# Mutating a minibinder against a Caudoviricetes coil containing protein

The target is a coil containing protein from unclassified Caudoviricetes, possibly a single domain of it.

Target sequence: MFKSVTAVALLWCGIYYDLHIESREEIKMSNFTTELKTVKARKEHDCDCYQRVMESGYALIDFDEKYHDELNKLAGNKGKIEVGEEHFEWSGCFDGEMFTAKANKVMHELVCEMEWFDE

Starting binder: QLVINAYHLRLYRTDPRRFRRLRLNQFRARAGRRITLSQAKELFPEDWARLRRVMRRYRRARRRAQ

A model of the two together, with the target as the first chain:
């Protein structure tokens, strides 16, 4: 059993630092995202939301059980949206760069619940 | 406070996986049991919201440092 009290304090003590940085960045940014489209995959695509899960460092058991079946499916198919799968597609601009993203519907729900798009 | 902020920014920038694990462990300690991320959000919604606001600001700071 280990001490995590210091870690809690570190997470909650950043307000002043963040305010200073935020005000200096306003001029450079024009970020947006489009509405989600539901499309049917004509070929395999990487799931961008599952990629975030893989990069997160969390284990399967750290996620709610409602995500486990789809997480296991994506682990078994190398993170692919399968041919014929209805999935979400959207576009946007992040940090001056245009992008298009595709995601399994359940993985998109997971990322939304975790609020990882705000990161 | 500066030590706390500097450590936190350094950890997020250099080891975001460890940072994310630390956050979950903080929620687990508060709950007194092992919980999922969804449970942490459900049990501690105000703390979760504060964490998300802080994380957005740290992301901006990390980008400027790069």
């Amino acid at each position: 059993m280990f001490k995590s009290v210091t870690a809690v304090a570190l997470l909650w003590c950043g307000i002043y630092y963040d305010l200073h940085i935020e005000s200096r960045e306003e001029i450079k940014m024009s970020n947006f995202t489009t509405e989600l489209k539901t499309v049917k995959a004509r070929k395999e695509h990487d799931c961008d939301c599952y990629q975030r899960v893989m990069e997160s460092g969390y284990a399967l058991i750290d996620f709610d059980e409602k995500y486990h079946d789809e997480l296991n499916k994506l682990a078994g198919n190398k993170g692919k949206i399968e041919v014929g799968e209805e999935h979400f597609e959207w576009s946007g601009c992040f940090d001056g760069e245009m992008f298009t993203a595709k995601a399994n519907k359940v993985m998109h729900e997971l990322v939304c619940e975790m609020e990882w798009f705000d990161e | 406070q500066l030590v706390i902020n500097a450590y936190h920014l350094r950890l997020y920038r250099t080891d975001p996986r460890r940072f994310r694990r630390l956050r979950l462990n903080q929620f687990r300690a508060r709950a007194g049991r092992r919980i999922t991320l969804s449970q942490a959000k459900e049990l501690f919604p105000e703390d979760w919201a504060r964490l998300r606001r802080v994380m957005r600001r740290y992301r901006r700071a990390r980008r400027r440092a790069q």

All structures and effects described here are a model's predictions, plausible but untested by experiment.

## Trial 1

Binder Arg20 goes to His and Tyr58 to Met. Arg20, in helix 2, touches target Ser56 and Tyr58 and pairs with Glu119; the binder's own Tyr58 has no lasting contact. Computed binding goes down. The binder shifts, His20 loses the salt bridge and a backbone hydrogen bond, and binder Arg17 leaves target Glu55. These losses may contribute, but neither mutation is isolated.

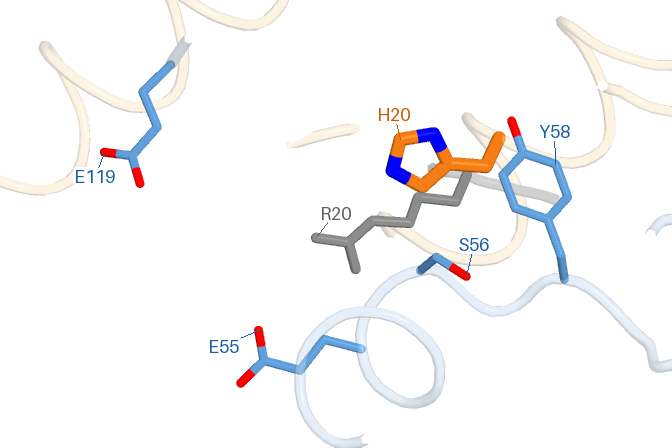
Arg20 to His near target Ser56, Tyr58 and Glu119, with the old side chain gray, the new one orange and target residues blue. Throughout, dashed lines are the polar contacts of just the one model drawn; the text goes by what most predictions agree on, which may be fewer bonds.

## Trial 2

Four binder arginines change: Arg20 to Tyr, Arg21 to Glu, Arg50 to Tyr and Arg52 to Phe. Arg20 and Arg52 pair with target Glu119 and Arg21 with Asp62, while Arg50 is free. Computed binding goes down sharply, and the binder cannot be placed reliably. Removing so much positive charge opposite an acidic surface is a likely cause.

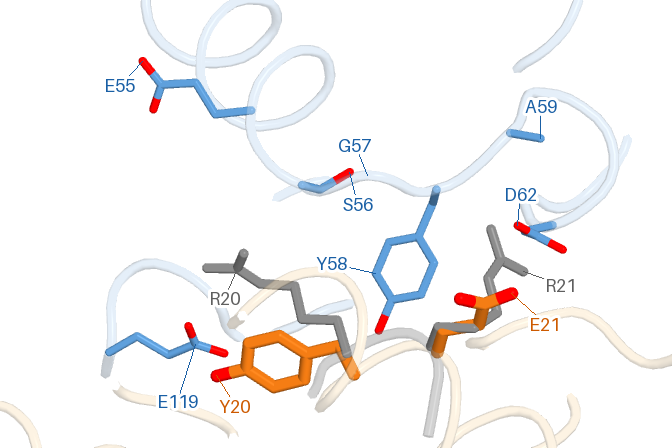
Arg20 to Tyr and Arg21 to Glu, overlaid on the earlier pose near target Tyr58, Asp62 and Glu119.

## Trial 3

Binder Leu37 goes to Gln and Arg59 to Met. Leu37, in helix 3, nestles against target Tyr58, Phe63 and Met114; Arg59 hydrogen-bonds to the target's Glu119 backbone. Computed binding goes far down, with no dependable pose. Polar glutamine probably suits that hydrophobic patch poorly, though losing Arg59 may also matter.

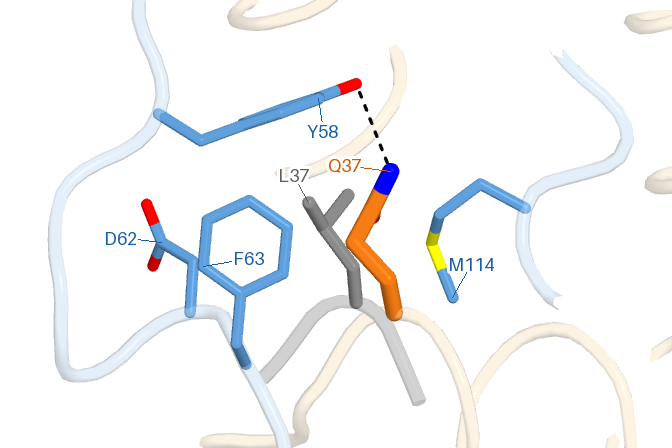
Leu37 to Gln with target Tyr58, Asp62, Phe63 and Met114.

## Trial 4

The binder takes Arg20 to His, Leu22 to Ala, Arg52 to Ile and Met55 to Asp. Arg20 touches target Ser56, Tyr58 and Glu119, and Arg52, in helix 4, touches Glu115 and Glu119. The other two have no regular partner. Computed binding goes up, and this becomes the working design.

In a shifted pose, binder Asp55 forms a salt bridge with target Arg52, Ile52 rests on Glu115, and His20 keeps the backbone hydrogen bond to Tyr58. Binder Leu37 also reaches target Trp116. The new charge pair and packing plausibly help, although credit belongs to the set. His20 also featured in trial 1, so its surroundings seem to matter.

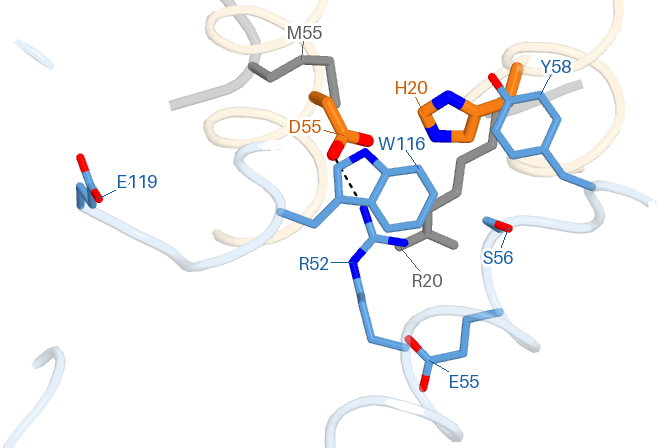
Arg20 to His and Met55 to Asp with target Arg52, Tyr58, Trp116 and Glu119.

## Trial 5

Binder Arg17, lying against target Gly57, goes to Asn. Binder Lys41, which bonds to the target's Glu113 backbone and pairs with Glu115, goes to Arg. Computed binding goes down. Both replacements keep those contacts, so the cause is unclear, though binder Arg56 loses its salt bridge to target Glu119.

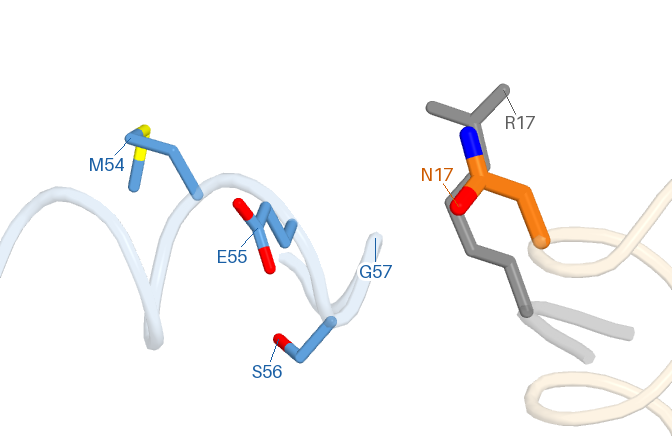
Arg17 to Asn beside target Glu55, Ser56 and Gly57.

## Trial 6

Binder Arg57, a helix 4 residue without a steady partner, goes to Gln. Computed binding holds level, and the mutation is not kept. Gln57 also stays off the target, and binder Arg64 loses its pairing with target Asp95 at no evident cost.

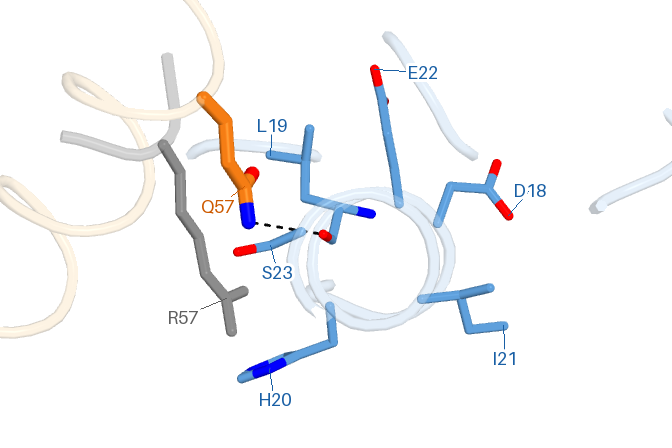
Arg57 to Gln, drawn with target Asp18 through Ser23.

## Trial 7

The binder mutations are Ala6 to His, Leu24 to Phe, Arg34 to Met and Lys41 to Ser. Ala6 is off the interface, Leu24 sits on target Tyr58 and Asp62, Arg34 grazes Ile61, and Lys41 holds Glu113 and Glu115. Computed binding goes down steeply, leaving the pose uncertain. Phenylalanine may crowd the leucine's site, and serine cannot replace lysine's charge.

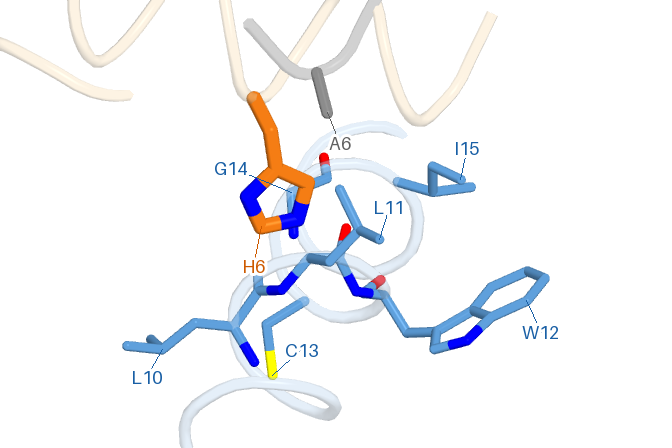
Ala6 to His, overlaid on the earlier pose with target Leu10 through Ile15.

## Trial 8

Binder Arg23, in helix 2 with no persistent target contact, goes to Met. Computed binding goes up, and Met23 joins the working design. It makes no contact either, although binder Arg34 now settles against target Ile61. The benefit is presumably indirect, perhaps from less charge crowding on an arginine-rich helix.

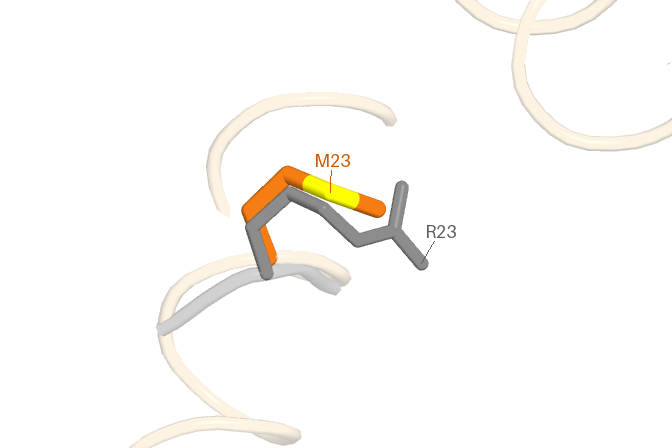
Arg23 to Met, with no target residue near enough to draw.

## Trial 9

Binder Arg17 goes to Lys, Lys41 to Asn, Arg56 to Gln and Arg63 to Gln. Arg17 touches target Gly57, Lys41 pairs with Glu115, Arg56 bonds to the Glu115 and Phe117 backbones, and Arg63 pairs with Asp118. Computed binding goes down a long way, and the pose moves. Asn41 and Gln56 retain some hydrogen bonding, but the salt bridges from positions 41 and 63 vanish. Neutral amides seem poor substitutes for cations along this acidic loop.

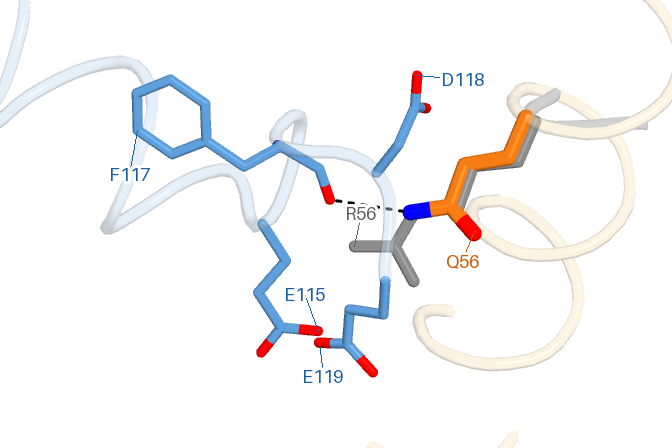
Arg56 to Gln with target Glu115, Phe117, Asp118 and Glu119.

## Trial 10

Binder Arg21, paired with target Asp62, goes to His, and binder Ser38, hydrogen-bonded to target Glu113, goes to Tyr. Computed binding goes down. His21 bonds to the target's Gly57 backbone instead, while Tyr38 leans on Glu113 and Met114. The bulky ring may fit poorly, but the two effects cannot be separated.

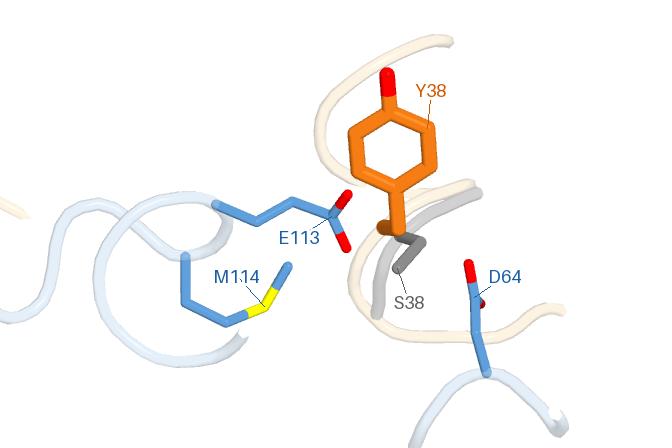
Ser38 to Tyr near target Asp64, Glu113 and Met114.

## Trial 11

The binder receives Arg17 to Val, Arg34 to Thr, Ser38 to Gly and Arg60 to Glu. Arg17 touches target Gly57, Arg34 touches Ile61 and Asp62, Ser38 bonds to Glu113, and Arg60 brushes Phe94 and Asp95. Computed binding is about unchanged, so the working design stands. Val17 still meets Gly57, Gly38 hardly reaches the target, and Thr34 and Glu60 make no contact. The lost interactions appear dispensable, or are offset by a new hydrogen bond from binder Thr36 to target Asp64.

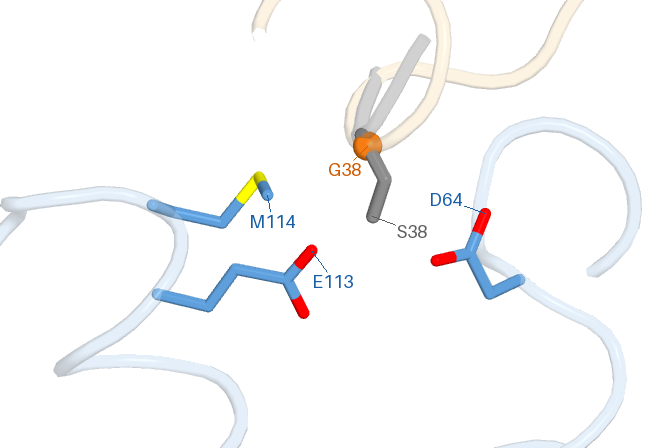
Ser38 to Gly near target Asp64, Glu113 and Met114.

## Trial 12

Binder Ile52, resting on target Glu115, goes to Val. Computed binding stays about the same, and Ile52 remains. Valine makes the same contact, suggesting that either branched side chain suffices.

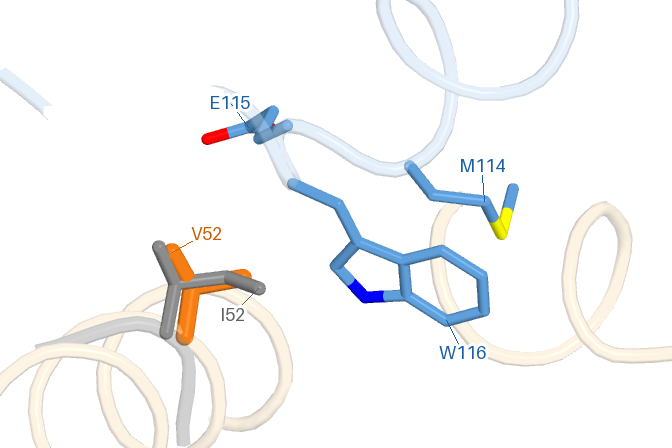
Ile52 to Val beside target Met114, Glu115 and Trp116.

## Trial 13

Binder Arg21, the partner of target Asp62, goes to Lys. Computed binding hardly moves, and arginine is retained. Lys21 gives up the salt bridge and only skims target Tyr58. The bridge may be expendable because binder Arg28 also pairs with Asp62.

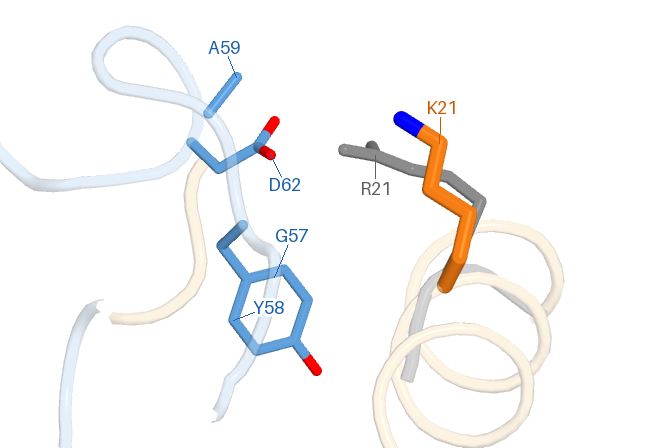
Arg21 to Lys with target Gly57, Tyr58 and Asp62.

## Trial 14

Binder Arg17, against target Gly57, goes to Leu, and binder Arg21, paired with target Asp62, goes to Ala. Computed binding is essentially level, and neither is adopted. Leu17 preserves the Gly57 contact while Ala21 touches nothing. Neither position seems to need a charge, which points suspicion toward Tyr38 in trial 10.

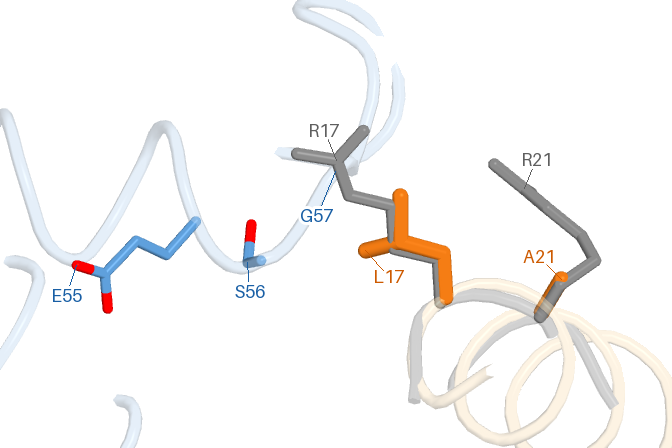
Arg17 to Leu and Arg21 to Ala near target Glu55, Ser56 and Gly57, with the old binder overlaid on the new pose.

## Trial 15

Binder Arg17 goes to Met, Arg21 to Gln, Leu24 to Arg and Lys41 to Glu. The old residues meet target Gly57, Asp62, Tyr58 and Glu115, respectively. Computed binding goes down heavily, and no trustworthy placement emerges. Given the tolerance at 17 and 21, the likelier causes are lost leucine packing and a glutamate facing target Glu115.

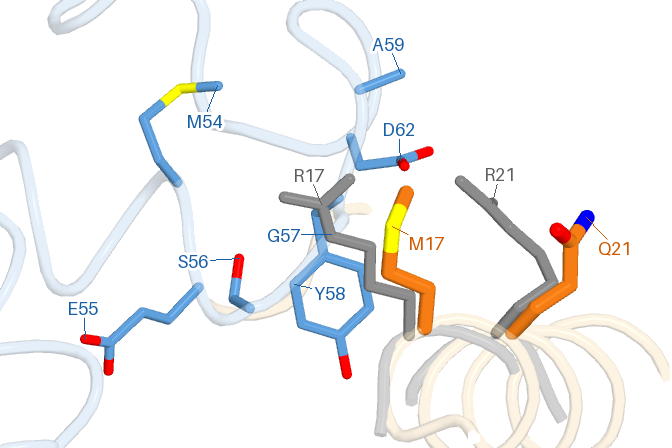
Arg17 to Met and Arg21 to Gln, overlaid on the earlier pose near target Gly57, Tyr58 and Asp62.

## Trial 16

Binder Leu51 goes to Phe and Tyr58 to Met, both in helix 4 and without stable target contacts. Computed binding goes up, and both enter the working design. Phe51 lightly touches target Tyr58, Met58 stays clear, and binder His20 gains a hydrogen bond to the target's Ser56 backbone. The ring may help seat the binder, but these small changes explain the gain only partly.

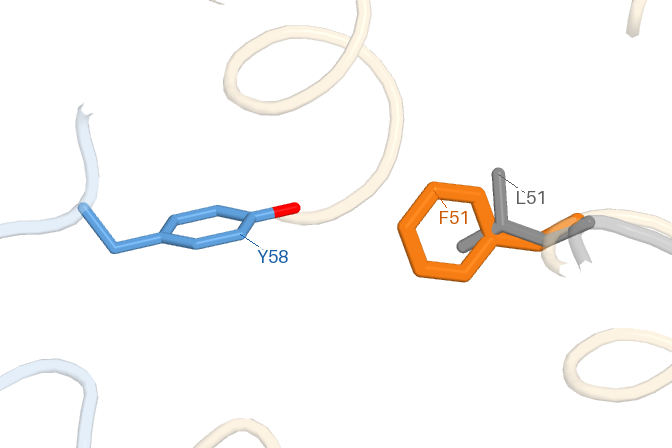
Leu51 to Phe beside target Tyr58, with the old binder overlaid on the new pose.

## What the predictions favor

The best design combines the mutations from trials 4, 8 and 16. Its computed binding is far above the start, and its interface is modelled with confidence.

Final binder: QLVINAYHLRLYRTDPRRFHRAMLNQFRARAGRRITLSQAKELFPEDWARFIRVDRRMRRARRRAQ

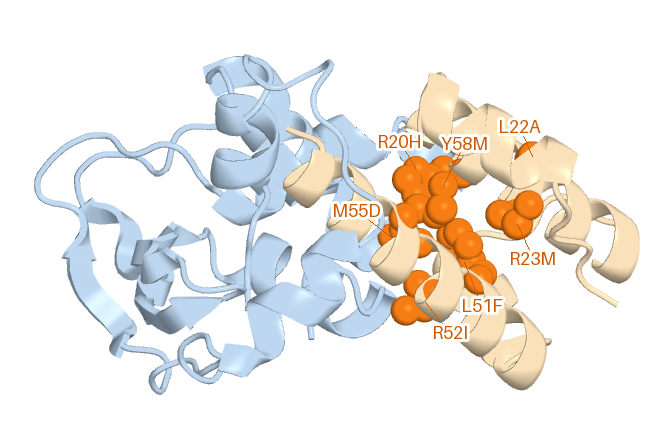
The final complex, with the target pale blue, the binder pale orange and side chains that differ from the start as orange spheres.

The predictions favor a hydrophobic center. Binder Leu37 meets target Tyr58, Phe63, Met114 and Trp116, flanked by binder Leu24 and Trp48, while His20 holds the target backbone at Ser56 and Tyr58.

Around that center, they favor cations facing the target's acids: binder Lys41 at Glu115, Arg28 at Asp62, Arg56 at Glu119, Arg59 at Glu55 and Asp118, and the last helix 4 arginines near Asp95. The exception is target Arg52, matched by binder Asp55. Binder positions 17 and 21 tolerate uncharged residues, 52 accepts Ile or Val, and the noncontacting 23 prefers Met to Arg.

The predictions argue against replacing binder Leu24, Leu37 or Lys41, adding bulk at 38, or stripping several cations facing the target's Glu115 to Glu119 loop. Each warning rests on combined mutations, so individual blame remains an inference.